A minibinder against a VgrG/Pvc8 family protein

The surface this binder covers is an exposed strand, where charged and nonpolar side chains alternate, together with the nearby N-terminus and neighbouring loops and helices. It belongs to a contractile injection system protein of the VgrG/Pvc8 family, from an uncultured Acetatifactor species. All structures and outcomes here are computed rather than measured, and real binding may differ.

Target sequence: MITAGSIKVYSRFSISSLLDMEMETKEGRHSRLALRGLLSEGENGTELPQDAVVVKGTDEEGREETLFYGTIQETHIFRENGVGQVILTAASESVRMDMRKRSRSFQDTSVSCAEVMRGIVSEYGGTLDCEDSTMKIGTPMVQYEETDWEFCRRLAGRMGWGLFSCPTAATPTVSVGLAEGKRAEFPEGGYRCCVDSEYYRHCGKGDTERAEFLYYEV

Starting binder, 67 residues: MALFEPIAPLPYERVRRVINDEGNVAIEFQSFDEEGNVLITAQIFRDKDDGKLVARLRFRFGAEDED

Co-folded model of the target and the binder:
């Protein structure tokens, strides 16, 4: 079980206590992190890049999970009642695909939309997670004064799907498709959720009133 | 793809459908600390204004009672 004390933030800031934290992934956008914390005077011993931020949680078995990996976008430092505080925001590493506009064409109409996107993402050292699709581009396509992120988003839209960033990867990692949730199992006969907005699974004891709302098996 | 994959298995103890502060119909997952305070609130919803899918996690650090 992840607890408040088991969540650690690694960045250039030495944060002694987290006050608030929010993570959000929205279809078509980079994942974002926003947090507020109290500053300490200790040294930050991490070897992360200067503007990197990593959030990790640890379960009761001591297993560490990365909850967010990204680049700090904004910081605000102030003192209140004699205590230093930081408010920062960060974006997932997919933001690297969204920094520069490009113009190029894709003339081989026999390649799939997924193959084009995978090639683009790999230029950043990233990976594409895309459902099986053989949809060809079918006609020559032009990327015109748009970023690689914007172009990939347009391609995903042509396939009838959304583009999503992965909030935890150290390289630009991108998903195309419906947002399917990871199955979550509770240790004591809990439930499993495979969450798309209208779809998930319950594996619990099945006796809570709240279970009637939105539980589906995968 | 999994919007919550890095924190699964997360021991969500409550799942319900809610209308969030922005007016979206969301699936809400919550976990609690040992004292019964909300620790994590996760929501999955389609934004009512543009139809785009959103996954949002909020962490509360502290034992404050809120309605």
């Amino acid at each position: 079980m992840i607890t408040a004390g088991s969540i650690k933030v690694y960045s250039r800031f030495s944060i002694s206590s987290l006050l608030d934290m929010e993570m959000e992934t929205k279809e078509g956008r980079h994942s974002r992190l926003a947090l507020r914390g109290l500053l300490s005077e200790g040294e930050n011993g991490t070897e992360l890049p200067q503007d990197a931020v990593v959030v990790k949680g640890t379960d009761e078995e001591g297993r560490e999970e990365t909850l967010f990996y990204g680049t700090i976008q904004e910081t605000h430092i102030f003192r209140e009642n004699g205590v230093g505080q930081v408010i920062l925001t960060a974006a997932s590493e997919s933001v690297r695909m969204d920094m520069r506009k490009r113009s190029r064409s894709f003339q081989d109409t026999s390649v799939s939309c997924a193959e084009v996107m995978r090639g683009i993402v790999s230029e950043y050292g990233g990976t594409l997670d895309c459902e099986d699709s053989t949809m060809k581009i079918g006609t020559p396509m032009v990327q015109y004064e748009e970023t690689d992120w914007e172009f990939c988003r347009r391609l995903a839209g042509r396939m009838g799907w959304g583009l999503f960033s992965c909030p935890t990867a150290a390289t630009p990692t991108v998903s195309v498709g419906l947002a399917e949730g990871k199955r979550a199992e509770f240790p004591e006969g809990g439930y499993r959720c495979c969450v798309d907005s209208e779809y998930y699974r319950h594996c619990g004891k099945g006796d809570t009133e709240r279970a009637e709302f939105l539980y589906y098996e995968v | 793809m999994a919007l919550f994959e890095p924190i699964a298995p997360l021991p969500y103890e409550r799942v319900r459908r809610v209308i969030n502060d922005e007016g979206n119909v969301a699936i809400e997952f919550q976990s609690f600390d040992e004292e019964g305070n909300v620790l994590i609130t996760a929501q999955i919803f389609r934004d009512k204004d543009d139809g785009k899918l959103v996954a949002r996690l909020r962490f509360r650090f502290g034992a404050e009672d809120e309605d």

The binder's fourth strand pairs with the target through backbone hydrogen bonds to Met21, Met23, Thr25 and Glu27. Each candidate carries binder mutations made on the running best, initially the starting design, and is compared with it.

The first candidate is P9L, in the binder's helix, where the proline has no steady partner on the target. Predicted affinity stays about the same. The binder adopts a different pose in which Leu9 only grazes target Arg192, probably burying too little to matter.

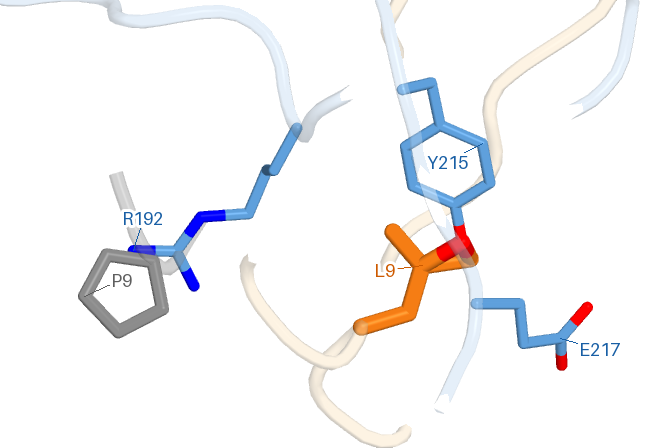
P9L near target Arg192, Tyr215 and Glu217, with the old binder laid onto the new pose, the old side chain gray, the new one orange and target residues blue. The close-ups each come from a single predicted structure, whose polar contacts are dashed; a bond that most other predictions lack is treated as absent in the text.

L57M changes a fourth-strand leucine whose backbone hydrogen-bonds to target Met23. The modelled interaction is essentially unchanged. In a shifted pose, Met57 keeps that bond and also packs against Met23. Backbone pairing seems to be served equally well by either nonpolar residue.

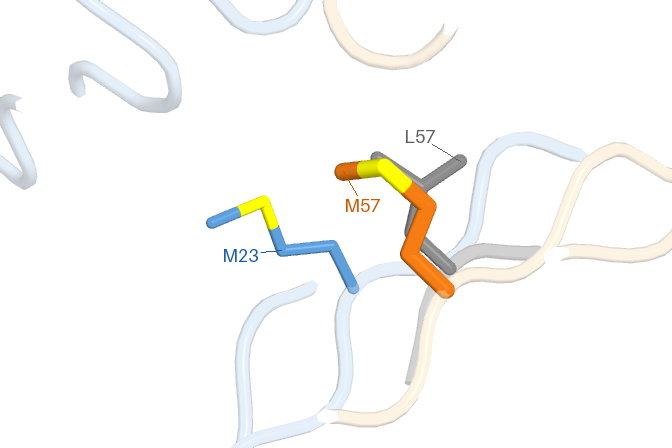
L57M beside target Met23.

F29L removes a second-strand ring that rests on target Cys193. In silico, it performs on a par with the starting design. Leu29 has no steady target contact, but the binder also sits differently, so this says little about the ring's value in its original place.

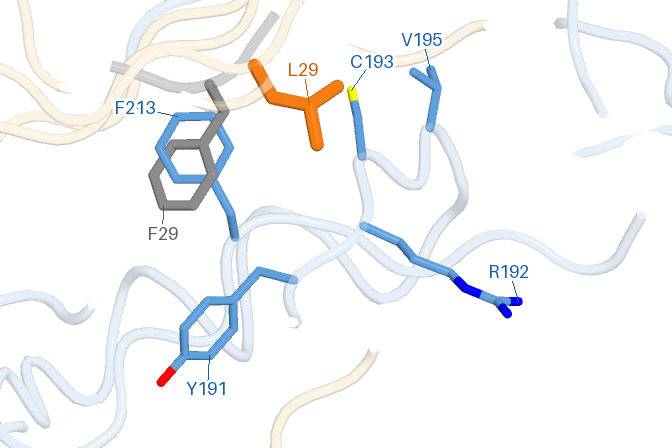
F29L with target Tyr191, Arg192, Cys193, Val195 and Phe213.

A2S and P6V come together. Ala2, in the binder's opening loop, makes no consistent contact, while Pro6 in the helix brushes target Leu67 and Thr168. The pair is predicted to stabilize the complex and becomes the running best. Val6 packs against Leu67, and Ser2 just reaches target Pro167. As the pose shifts, binder Leu3 gains target Met23 and Glu24, and binder Arg46 hydrogen-bonds to the backbone of target Tyr200. Valine offers a branched nonpolar surface and restores the backbone NH that proline lacks, which could explain the gain, though neither mutation is tested alone.

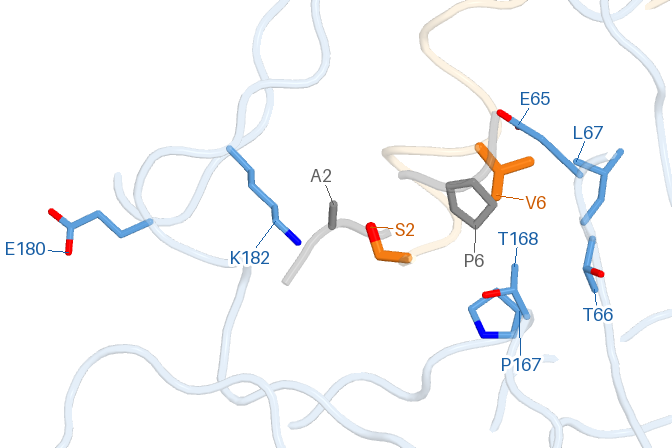
A2S and P6V with target residues including Leu67, Pro167 and Thr168.

R46L replaces that third-strand arginine, which touches target Gly204 as well as bonding to Tyr200. By the model, binding is about as likely as before. Leu46 merely skims target Asp207 and Thr208, suggesting that the arginine's hydrogen bond contributes little.

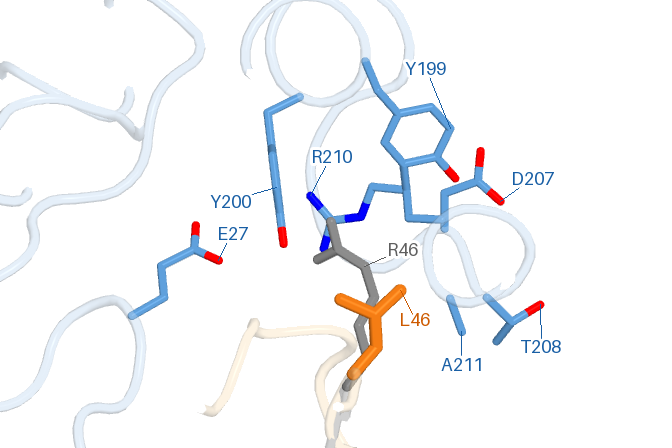
R46L near target Tyr200, Asp207 and Thr208.

Next, I27V shortens a second-strand side chain lying against target Leu214 and Tyr215, and R58D reverses a fourth-strand charge that forms a salt bridge with target Glu22. The modelled interaction gets much weaker. Val27 still finds target Tyr215 and Tyr216, but Asp58 puts a negative charge beside Glu22. The pose shifts, taking binder Phe4 off target Phe164 and Leu178 and binder Pro11 off target Met1. New salt bridges from binder Lys52 and Arg56 to target Glu27 and Glu22, respectively, do not compensate. Repulsion is a likely cause, although the smaller valine may share the blame.

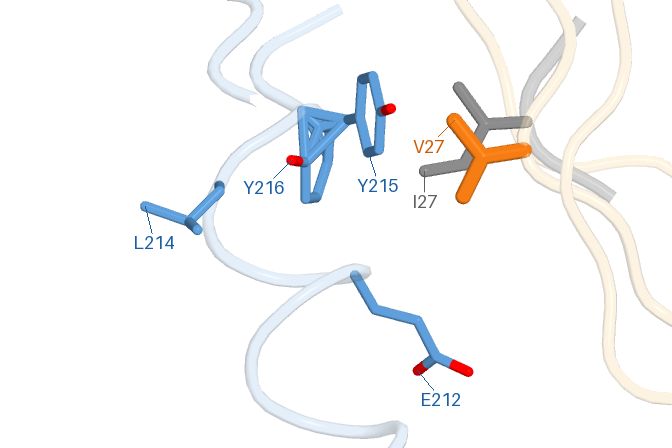
I27V with target Glu212, Leu214, Tyr215 and Tyr216.

F59N alters the fourth strand where the phenylalanine sits among target Ala4, Ile7 and Met21 and pairs with the backbone of Met21. Predicted affinity decreases sharply. The model can no longer place the binder reliably, so there are no new contacts to interpret. A small polar amide is presumably a poor substitute for a ring in this hydrophobic patch.

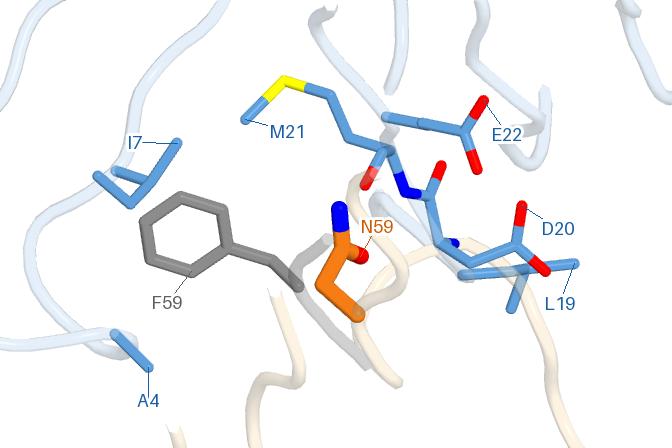
F59N laid onto the earlier design's pose, near target Ala4, Ile7 and Met21.

I7P is combined with D47H. Ile7 in the binder's helix contacts target Phe186, and Asp47 in its third strand lies against target Lys26 in a salt bridge. This candidate underperforms in silico. In the shifted pose Pro7 meets target Thr168, His47 hardly reaches Lys26, and binder Leu3 leaves target Met23, Glu24 and Thr25, though some packing appears elsewhere. Proline may distort the helix, and a mostly neutral histidine would lose the attraction to lysine; the two effects cannot be separated.

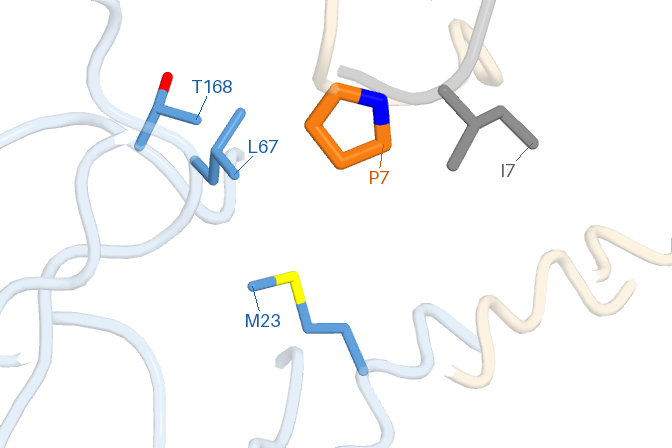
I7P with target Met23, Leu67 and Thr168, the old binder laid onto the new pose.

Y12V and F59E replace two binder aromatics: a loop tyrosine on target Phe186, and the phenylalanine among target Ala4, Ile7 and Met21. Together they are predicted to destabilize the complex greatly. Val12 still touches Phe186. Glu59 keeps the backbone bond to Met21 but packs only against Ile7, and the shifted binder loses contacts through its Phe4 and Ile27. Y12V may contribute, but a second polar replacement at position 59 faring badly suggests that this site needs nonpolar bulk as well as strand pairing.

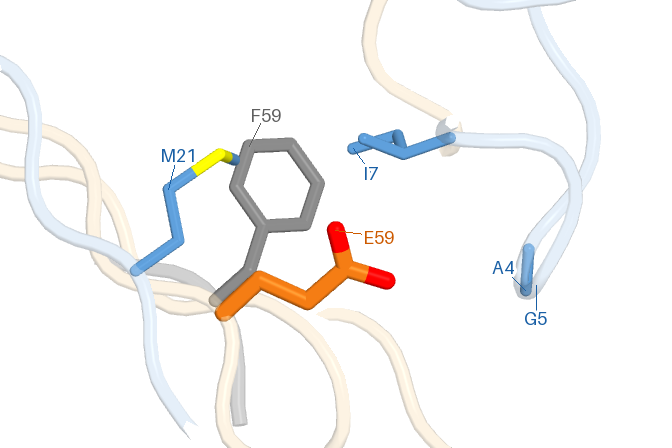
F59E among target Ala4, Gly5, Ile7 and Met21.

R16P changes a first-strand residue with no steady target contact, while F29Y adds a hydroxyl to a ring that, in the running best, touches target Phe186 and Cys193. The result is far less likely to bind, by the model. Pro16 grazes target Tyr191 and Phe213, and Tyr29 retains only Phe186. With the shift in pose, binder Phe4, Tyr12 and Leu53 lose target Val195, Phe186 and Phe164, respectively. Proline could disrupt the binder's sheet, the hydroxyl could be costly to bury, or both.

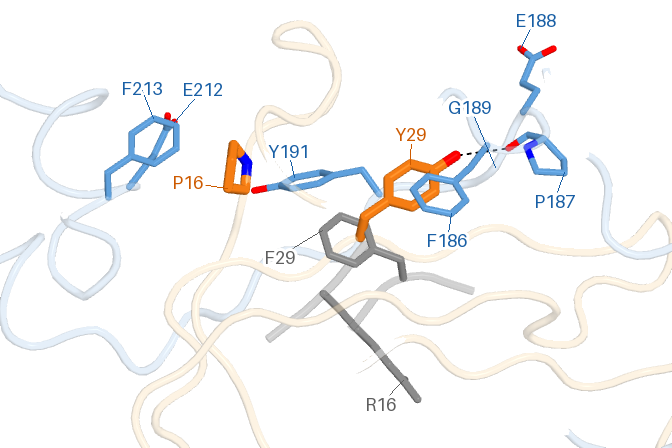
F29Y and R16P near target Phe186, Tyr191 and Phe213.

M1F and R58I act on the binder's first residue, whose backbone hydrogen-bonds to target Thr168, and on the arginine bridging to target Glu22. There is little change in predicted affinity. Phe1 spreads over target Phe164, Ser165, Cys166, Ser175 and Leu178, its backbone bonding to Asp129 and Ala179, while Ile58 touches Glu22 without a salt bridge. The pose shifts, and binder Leu3 and Phe4 trade old partners for new ones, so gains and losses may cancel. At least alongside Phe1, position 58 need not be positive.

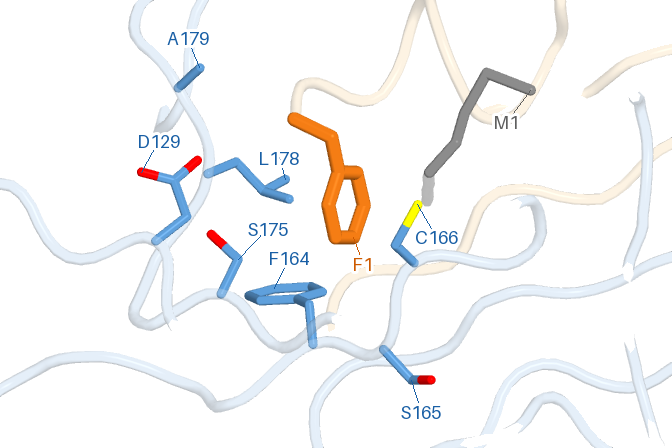
M1F near target Asp129, Phe164, Leu178 and Ala179, the old binder laid onto the new pose.

P9L is now tried with Ser2 and Val6 in place, where the proline lightly touches target Met1. The modelled interaction gets stronger, making this the running best. Leu9 packs against target Ile2 and forms a backbone hydrogen bond with it, although binder Ile27, Phe59 and Phe61 lose packing against target Leu214, Ala4 and Met21, respectively. Leucine supplies both a nonpolar side chain and a backbone NH. Since it made no difference in the starting design, its benefit probably depends on the pose that accompanies A2S and P6V.

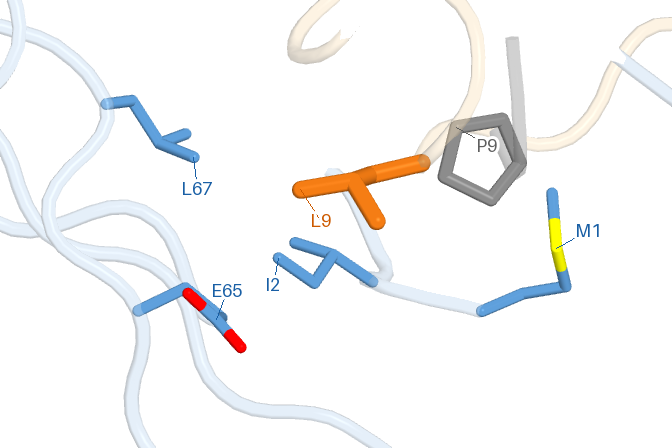
P9L with target Met1, Ile2, Glu65 and Leu67.

R46V revisits the third-strand arginine, which now rests on target Cys203. The predicted stability of the complex holds level. Val46 keeps that contact, and binder Ile27 and Ile44 pick up target Leu214 without evident benefit. Again the charge appears dispensable.

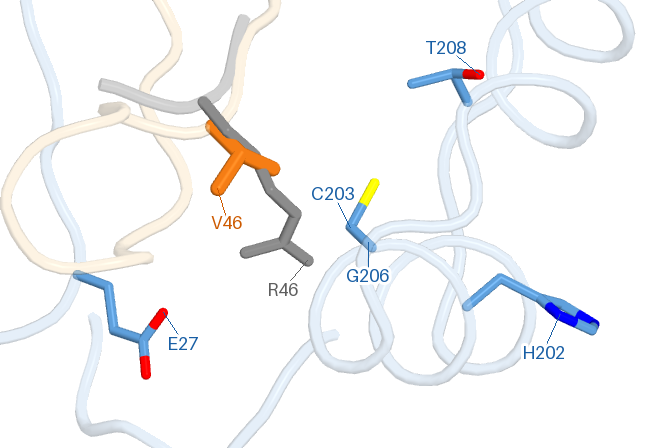
R46V near target His202, Cys203 and Thr208.

P11R exchanges a loop proline lying against target Met1. It neither outperforms nor underperforms in silico. Arg11 also lies against Met1, and binder Ile44 gains target Val195. The arginine's aliphatic stem may simply stand in for the proline ring.

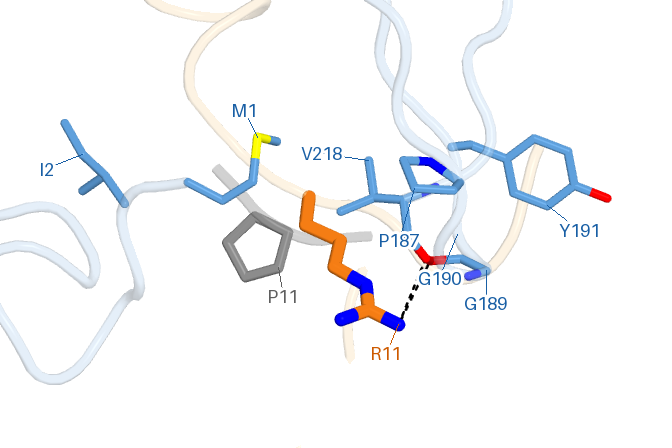
P11R with target residues including Met1, Ile2 and Tyr191.

R46L is paired with A55V, changing the arginine on target Cys203 and a fourth-strand alanine that pairs with the backbone of target Thr25. The modelled interaction is about as strong as before, and neither mutation is kept. Leu46 meets target Tyr200 and Phe213 in a shifted pose, and Val55 preserves the pairing. Binder Lys52 gains a salt bridge to target Glu27 as binder Leu53 loses a hydrogen bond to it, among other exchanges that appear to balance.

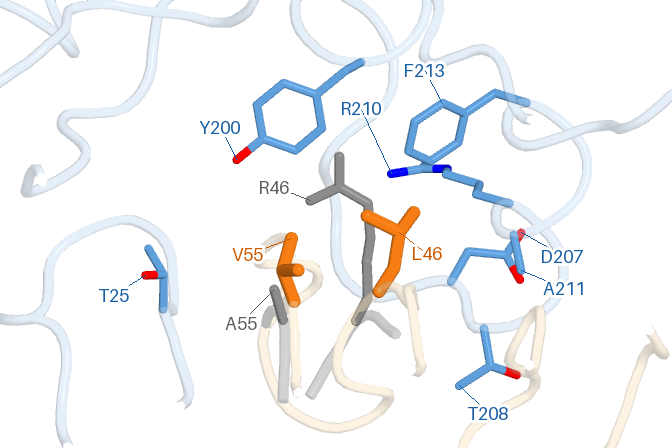
R46L and A55V near target Thr25, Tyr200 and Phe213.

The best design overall carries A2S, P6V and P9L. It far outperforms the start in silico, and its interface is predicted with confidence.

Its sequence: MSLFEVIALLPYERVRRVINDEGNVAIEFQSFDEEGNVLITAQIFRDKDDGKLVARLRFRFGAEDED

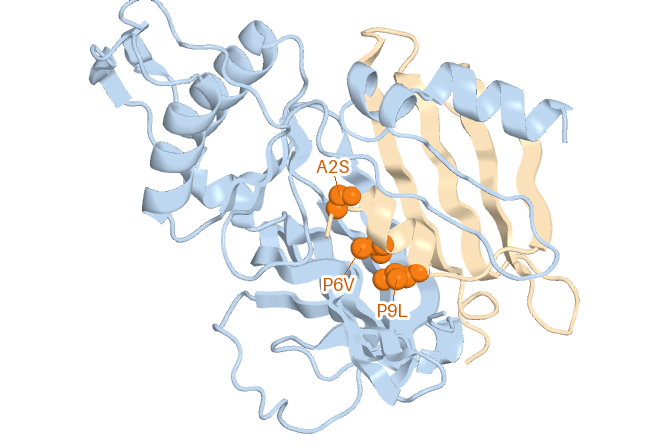
The whole final complex, target pale blue and binder pale orange, with side chains that differ from the start as orange spheres.

The predictions favor a binder that pairs a strand with target Leu19 through Glu27 and anchors one end with hydrophobic bulk. Binder Phe59, against target Ile7 and Met21, is the clearest requirement, with binder Phe61 packing alongside. Charges along the strand are largely complementary: binder Asp47 and Asp50 meet target Lys26, while binder Arg56 and Arg58 meet target Glu24 and Glu22. In the helix, the favored combination puts Val6 on target Leu67 and Leu9 on target Ile2, with Ser2 in the preceding loop. Binder Tyr12, Ile27 and Phe29 cover the patch around target Phe186 and Tyr215, whereas positions 11, 46, 55 and 57 tolerate the replacements tried.

Above all, the predictions argue against a polar side chain at binder position 59. Less certainly, because these mutations came in pairs, they also disfavor an acid facing target Glu22, loss of the acid at position 47, tyrosine at 29, and new prolines in the binder's helix or sheet.